User: I have two sequences in front of me, a target and a nanobody (VHH) posed against it.
Target, the TFB5 subunit of general transcription and DNA repair factor IIH from Sordariomycetes: MPRAIRGVLIECDPSIKSIIVNIDSKNHDYIIEDLDEERVVVKENMVALLKQKLEDRLKENLPPAQNQAPSEDEKDKNPTASQTQASPSPSP
Starting nanobody: QVQLVESGGGLVRTGGSLRLSCAASGSTVSAHIHKWYRQAPGLQREWIATIFRSGEIRYASSVEGRFTGSRENEETVYLYLNNLEPEDTAVYYCEVLSFRDFRSYWGQGTQVTVSS

A model of the two together, with the target as the first chain:
Amino acid sequence: MPRAIRGVLIECDPSIKSIIVNIDSKNHDYIIEDLDEERVVVKENMVALLKQKLEDRLKENLPPAQNQAPSEDEKDKNPTASQTQASPSPSP
Amino acid sequence: QVQLVESGGGLVRTGGSLRLSCAASGSTVSAHIHKWYRQAPGLQREWIATIFRSGEIRYASSVEGRFTGSRENEETVYLYLNNLEPEDTAVYYCEVLSFRDFRSYWGQGTQVTVSS
């Protein structure tokens, strides 16, 4: 039996709304109804994950913490090829 | 509705230190993201640091190692400015993204002036 999906209205700044829409665009896991530039209805059971994804998106646009290199989403094509062993202090 | 007040600015000599604070009040706020920015005269506003809900902090490279953020509680964060240089002279602003209403709120700024 399909479970009823409860919606939660989020009223937010347009810039935050744009990020939420972008997060949802990959798999459409979050949004039930996009109302306007400041309002969106999301699945109640996805709100906590949406907040986490929004935080992750905000981190993605910032400089990473140095010397920590778990790069699951960073350059998924060749994660090791962009590292150079000669970068830190190569002797020319 | 959330209101922000930055404080702690002032005049300090090169190499000095200040502690800025950003206190949110008004609507009950919880689990927010706080951001610090600065704007020097004639320049565009520059992002400085973001303090995430977990307490994790990210810094602009221009202030790495000199500025340290911390969260006291859900309403109040600090920014410790160490080893200040004249180039750090600016109005410092706090922005809060509230995860209660998904809106950003801004303070009016606190002036930091670093003399040689």
Where does the nanobody sit, and what holds it there?

Reply: Every structure and outcome discussed here is computed by a structure prediction model, not measured. Numbering is sequential along each chain. The target site combines a strand end and loop (Ile10 to Asp13), two helical stretches (Ser15 to Ile20 and Val47 to Lys59) and a proline-bearing loop (Leu62 to Asn67).

On the binder, CDR3 covers the first part: Phe102 sits among target Ile10, Cys12, Ile16, Lys51 and Leu54, while Arg103 forms a salt bridge with target Asp13. CDR2 covers the helix end: Arg53 pairs with target Glu55, Glu56 with target Lys59, and Phe52 lies across Glu55, Leu58, Lys59 and Leu62. Framework Trp47 rests on target Leu62 and Pro63.

User: Take the Arg58Phe/Arg103Tyr mutant. What do those residues do, and how does it fare?

Reply: In CDR2, Arg58's side chain hydrogen-bonds to the backbone of target Lys59 and touches Leu62. In CDR3, Arg103 contacts Cys12 and pairs with Asp13. The mutant is far inferior by the score, so the start remains the running best. The model offers no dependable pose, so new contacts can't be read. A likely factor is that neither aromatic ring carries the positive charge that Asp13 attracts.

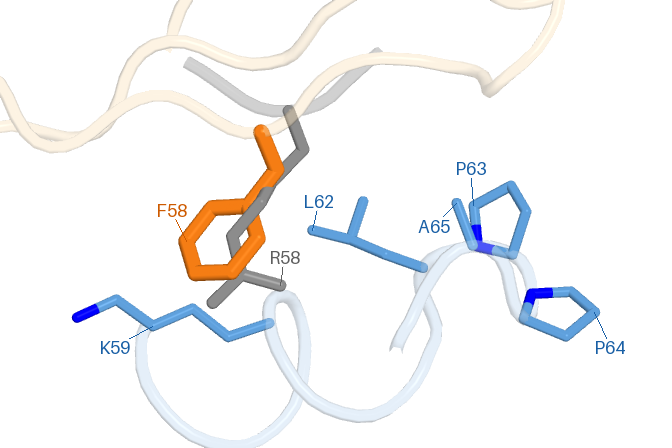
Arg58Phe near target Lys59, Leu62, Pro63 and Pro64, with the old side chain gray, the new one orange and the target's residues blue. Throughout, dashed lines are the polar contacts of just the one model drawn; some don't hold up in repeat predictions, and the text doesn't count them.

User: Next, Arg53Asn/Glu56Trp, both in CDR2?

Reply: Arg53 pairs with target Glu55 and also bonds to it through its backbone; Glu56 pairs with target Lys59. This mutant is predicted to bind much worse, and the running best stands. Its placement is too uncertain to show what Asn53 and Trp56 touch. Both changes remove a charge that faces its opposite on the target, which probably hurts.

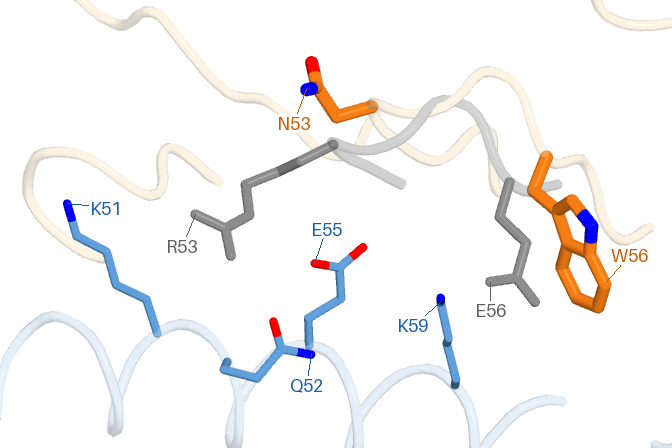
Glu56Trp and Arg53Asn beside target Lys51, Gln52, Glu55 and Lys59.

User: And Arg53Asn with a different partner, as Thr50Ile/Arg53Asn?

Reply: Thr50, also in CDR2, touches target Leu62; Arg53 has the Glu55 contacts just described. The mutant ranks worse, though not drastically, and isn't carried forward. Again no trustworthy contacts emerge. Asn is uncharged and can't replace the salt bridge to Glu55, a plausible cause, but the share due to Thr50Ile is unknown.

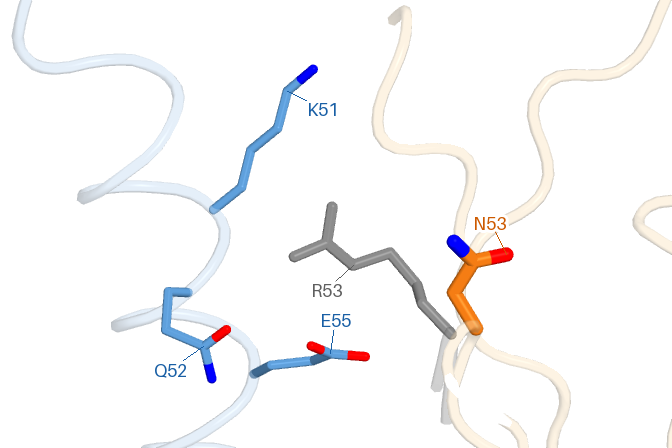
Arg53Asn laid onto the earlier design's pose, near target Lys51, Gln52 and Glu55.

User: What about Thr50Asp/Leu97Trp?

Reply: Thr50 touches target Leu62, and Leu97 in CDR3 rests on target Ile16. In silico the mutant underperforms the running best by a wide margin, so nothing changes. The new side chains have no reliable position. Asp probably suits the greasy Leu62 poorly, and Trp is much bulkier than Leu; the pair can't be untangled.

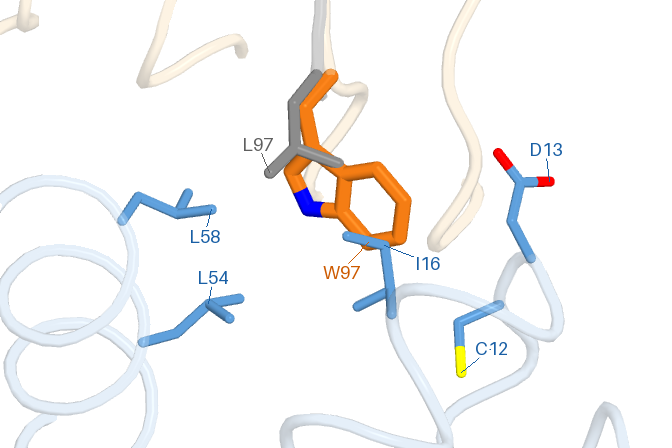
Leu97Trp laid onto the earlier design's pose, near target Cys12, Asp13, Ile16, Leu54 and Leu58.

User: Consider Asp101Pro/Arg103Ser in CDR3.

Reply: Asp101 only grazes target Glu11 and Cys12, whereas Arg103 contacts Cys12 and pairs with Asp13. The outcome is a much worse rank, and the running best is kept. The prediction leaves the altered loop unresolved. Ser is short and neutral, so loss of the charge pairing with Asp13 is a reasonable suspect.

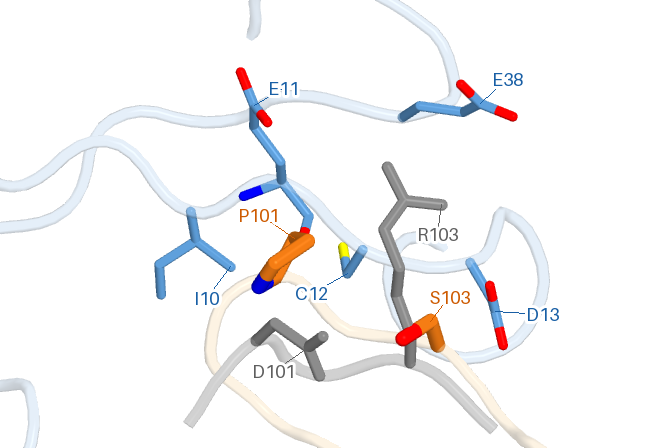
Arg103Ser and Asp101Pro laid onto the earlier design's pose, near target Ile10, Glu11, Cys12, Asp13 and Glu38.

User: How about Phe52Tyr/Phe102Ala?

Reply: Phe52 covers target Glu55, Leu58, Lys59 and Leu62; Phe102 fills the space between Ile10, Cys12, Ile16, Lys51 and Leu54. By the score this mutant is far inferior and is dropped. No firm interface is predicted for it. Ala is far smaller than Phe, so much of the nonpolar contact around position 102 is probably lost.

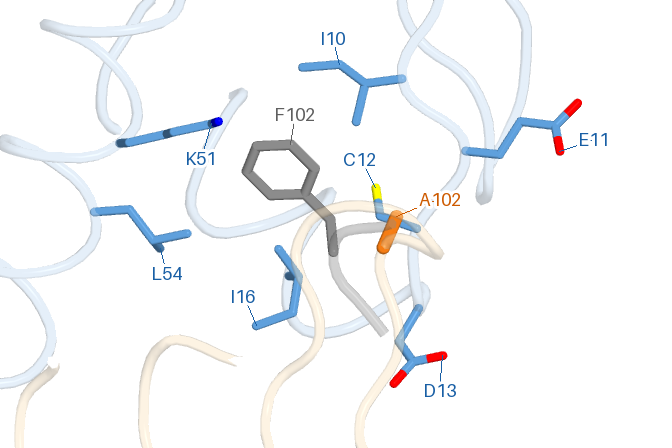
Phe102Ala laid onto the earlier design's pose, near target Ile10, Cys12, Ile16, Lys51 and Leu54.

User: Then a gentler swap at 102, in Asp101Leu/Phe102Tyr?

Reply: The old residues are the grazing Asp101 and the buried Phe102, with the same target neighbours as before. The mutant ranks far worse, leaving the running best in place. The model doesn't commit to a pose. Tyr keeps the ring but adds a polar hydroxyl, which may sit badly among Ile10, Ile16 and Leu54; Asp101Leu could equally contribute.

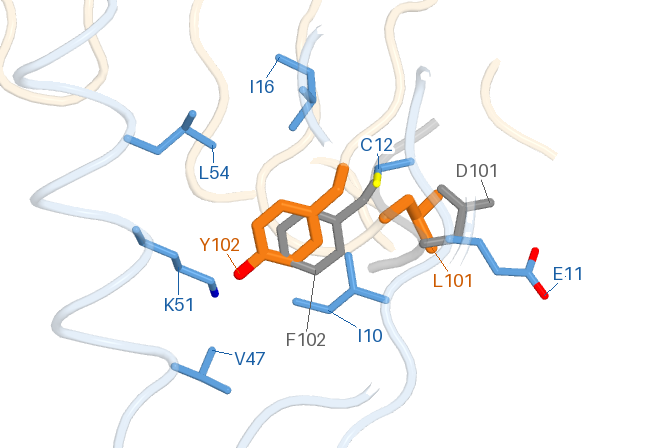
Phe102Tyr and Asp101Leu near target Ile10, Glu11, Cys12, Ile16, Val47, Lys51 and Leu54.

User: Back in CDR2, what does Arg58Trp/Tyr59Gly do?

Reply: Arg58 bonds to the backbone of target Lys59 and touches Leu62, while Tyr59 merely brushes Pro63. The mutant is predicted to bind much worse and goes no further. Where its new residues lie is unclear. Trp lacks Arg's charge and Gly has no side chain, so both sites lose something, but the contacts don't say which matters more.

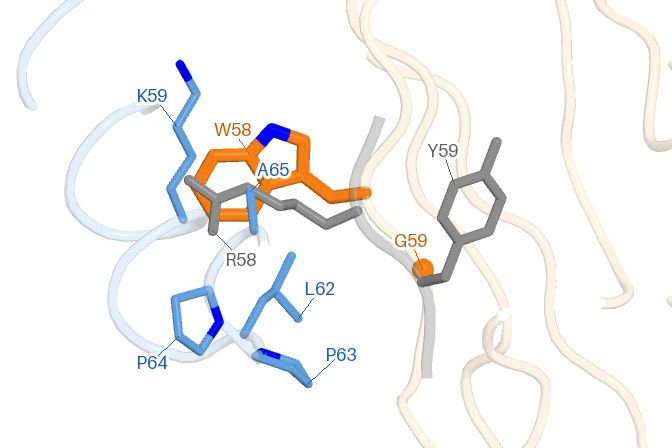
Arg58Trp and Tyr59Gly laid onto the earlier design's pose, near target Lys59, Leu62, Pro63 and Pro64.

User: And Arg58Ile/Ser104Thr?

Reply: Arg58 has those same contacts with Lys59 and Leu62. Ser104, late in CDR3, bonds to target Asp13 through its backbone. This one underperforms in silico, by a plain rather than a large margin, and the running best holds. No new contacts can be trusted. Ile can't form the hydrogen bond that Arg58's side chain makes, a possible reason.

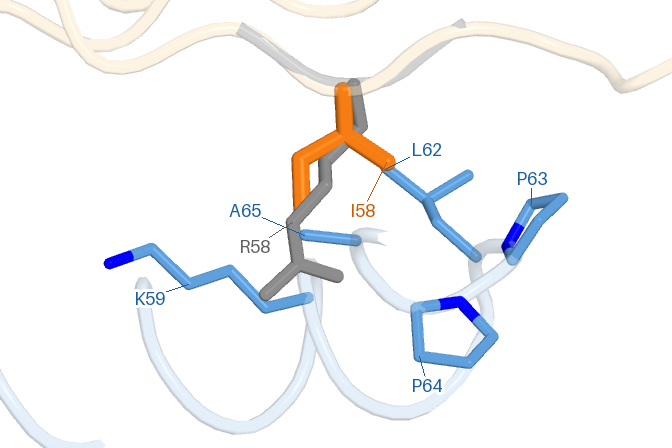
Arg58Ile laid onto the earlier design's pose, near target Lys59, Leu62, Pro63 and Pro64.

User: What happens with Arg53Tyr/Phe102Leu?

Reply: Arg53 pairs with target Glu55; Phe102 occupies the pocket lined by Ile10, Cys12, Ile16, Lys51 and Leu54. The mutant ranks much worse and is set aside, with its binding pose left unsettled. Tyr brings no positive charge for Glu55, and Leu is nonpolar but lacks an aromatic ring. Either loss could be responsible.

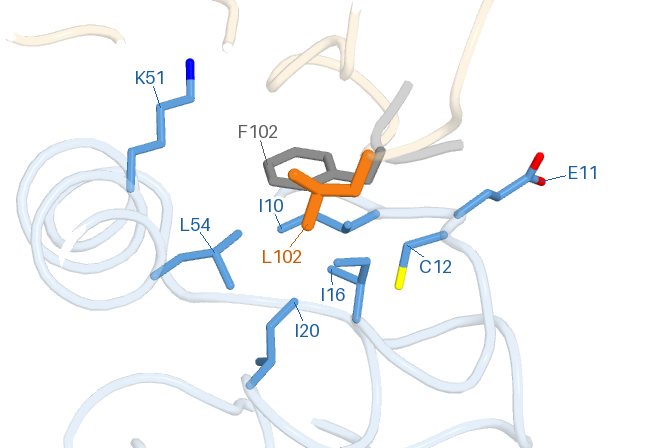
Phe102Leu near target Ile10, Cys12, Ile16, Ile20, Lys51 and Leu54.

User: Now Ser54Val/Phe99Asn.

Reply: Ser54 in CDR2 just grazes target Glu55. Phe99 in CDR3 lies against Lys51, Leu54 and Glu55, with a backbone hydrogen bond to Lys51. By the score the mutant is far inferior, so the running best is unchanged. The model is unsure where it docks. Asn is small and polar, probably a poor replacement for Phe against Leu54.

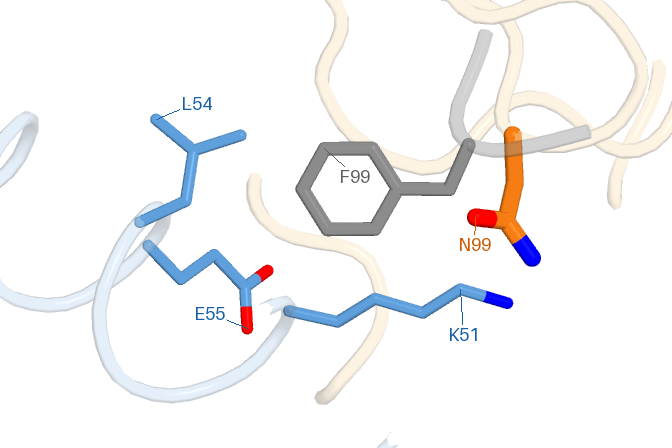
Phe99Asn laid onto the earlier design's pose, near target Lys51, Leu54 and Glu55.

User: Does Ile33Tyr/Phe52Glu fare any differently?

Reply: Ile33 in CDR1 rests on target Glu55, and Phe52 spans Glu55, Leu58, Lys59 and Leu62. The mutant is predicted to bind much worse and is not kept. Its contacts remain undefined. Glu puts a negative charge near Glu55 and gives up nonpolar surface facing the leucines, a likely penalty.

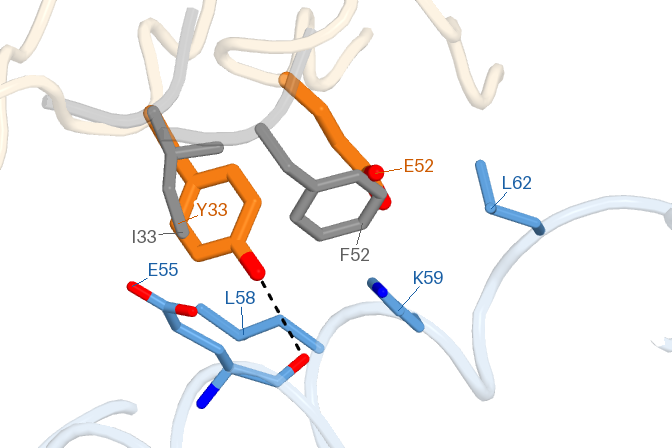
Phe52Glu and Ile33Tyr near target Glu55, Leu58, Lys59 and Leu62.

User: What about Asp101Thr/Ser104Tyr in CDR3?

Reply: Asp101 grazes target Glu11 and Cys12; Ser104 offers its backbone bond to Asp13. This mutant outperforms the running best in silico and replaces it. The pose shifts. Thr101 still only grazes the same residues, while Tyr104 keeps the backbone bond and adds contact with Asp13 and Ile16. That extra aromatic surface may help, though the two changes aren't separated.

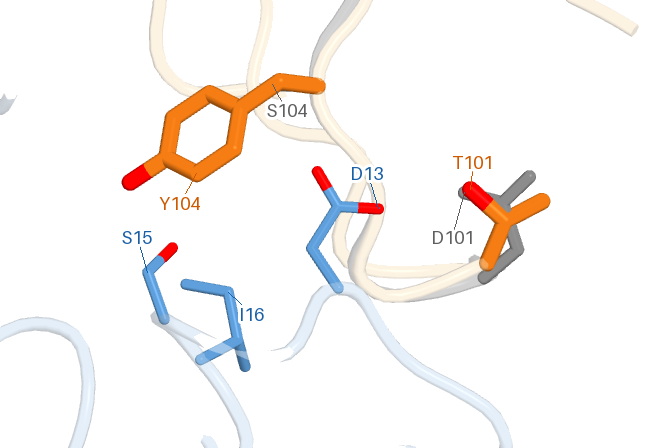
Ser104Tyr and Asp101Thr near target Asp13, Ser15 and Ile16, with the old binder laid onto the new pose.

User: From that design, Val29Ser/Phe102Trp?

Reply: Val29 in CDR1 has no steady target contact. Phe102 still fills its pocket and shares a backbone-to-backbone hydrogen bond with Asp13. The mutant is superior by the score and becomes the running best. After another shift in pose, Trp102 keeps that bond and reaches Ile20 and Leu50 while losing Ile16. Arg58 gains Pro64, but Phe99 loses its backbone bond to Lys51 and Tyr104 its contact with Asp13. Trp's larger nonpolar surface is the likeliest benefit, since Ser29 touches nothing steadily.

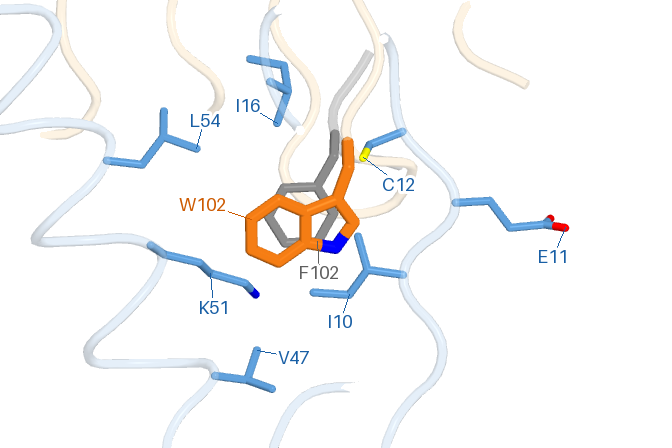
Phe102Trp near target Ile10, Cys12, Ile16, Val47, Lys51 and Leu54.

User: Next, Phe99Ser/Arg103Tyr?

Reply: Phe99 now lies on target Lys51 and Leu54; Arg103 contacts Cys12 and Asp13 and pairs with the latter. The mutant ranks far worse, and the running best is retained. No convincing pose appears. Together the changes remove a nonpolar ring and a positive charge, and both losses probably count.

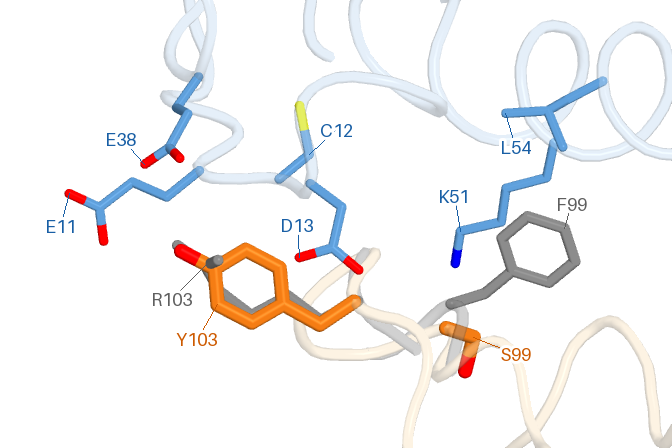
Arg103Tyr and Phe99Ser laid onto the earlier design's pose, near target Cys12, Asp13, Lys51 and Leu54.

User: And Lys35Phe/Arg100Asp?

Reply: Neither Lys35 in CDR1 nor Arg100 in CDR3 has a steady target contact. The mutant is predicted to bind better, making it the running best. The pose moves: Phe35 now meets target Pro64, as does Trp47, while Asp100 still touches nothing steadily. Phe52 gives up Leu62, and Arg58 loses its contact with Pro64 and a side-chain bond to Pro63's backbone. New nonpolar contact at Pro64 may outweigh those losses, but Arg100Asp can't be excluded as a contributor.

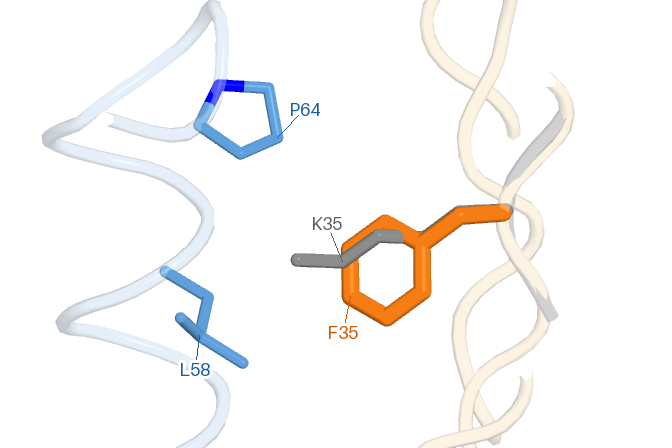
Lys35Phe near target Leu58 and Pro64, with the old binder laid onto the new pose.

User: What does Ala31Pro/Ser54Ala do?

Reply: Ala31 in CDR1 and Ser54 in CDR2 both lack steady target contacts in this pose. The mutant scores about level with the running best, which stays as it is. Pro31 and Ala54 make no steady contacts either, consistent with so little change.

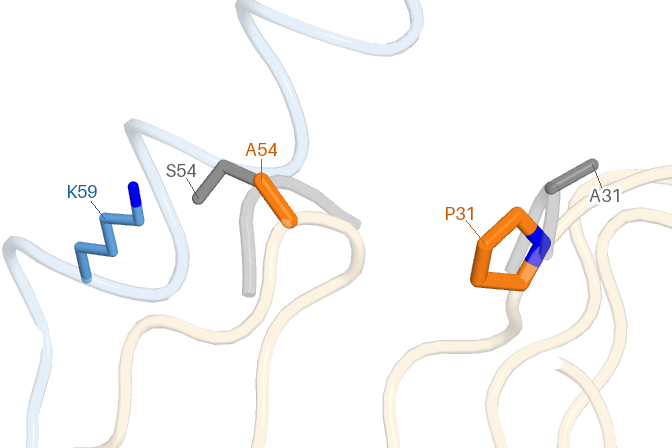
Ser54Ala and Ala31Pro, with target Lys59 drawn.

User: So which design is the overall best, and what does this target want from a binder?

Reply: The best is the design carrying Asp101Thr/Ser104Tyr, Val29Ser/Phe102Trp and Lys35Phe/Arg100Asp. It ranks far better than the start, with a confidently predicted interface.
Final nanobody: QVQLVESGGGLVRTGGSLRLSCAASGSTSSAHIHFWYRQAPGLQREWIATIFRSGEIRYASSVEGRFTGSRENEETVYLYLNNLEPEDTAVYYCEVLSFDTWRYYWGQGTQVTVSS

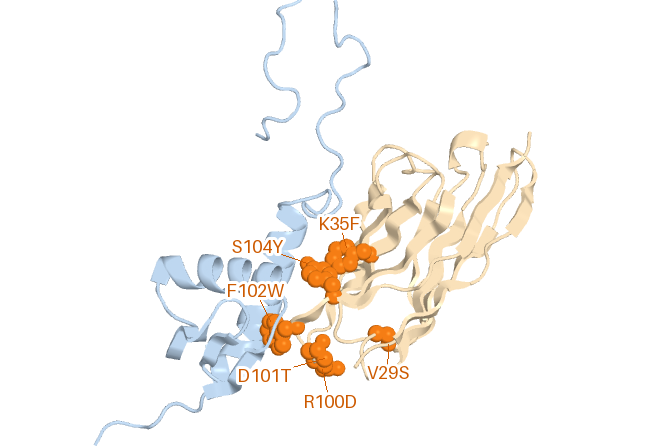
The whole final complex, target pale blue and binder pale orange, with the side chains that differ from the start as orange spheres.

The predictions favor a large nonpolar aromatic at binder position 102, facing target Ile10, Cys12, Ile20, Leu50, Lys51 and Leu54. Trp appears in an improved design; Ala, Tyr and Leu appear only in much worse ones, always beside a second change. Phe99 also seems worth keeping, since neither Asn nor Ser is tolerated in the pairs tried.

Charges should match. Arg103 faces target Asp13, Arg53 faces Glu55, and Glu56 faces Lys59; every mutant that removes one of these charges ranks worse, though never as a lone change. Keeping Arg58 also looks prudent, but its hydrogen bond is absent from the best design, so that bond may not be the reason.

Around target Leu62 to Pro64, nonpolar surface suits the site: Trp47 and probably Phe35. Phe52 is best left alone, as Tyr and Glu both appear in failing pairs. At 104, Tyr looks favorable against Ile16.

What to avoid, then, is small or polar replacements at 99 and 102, and lost or reversed charges opposite Asp13, Glu55 and Lys59. Positions without steady contact, such as 31 and 54 in the final pose, offer little predicted gain from the changes tried.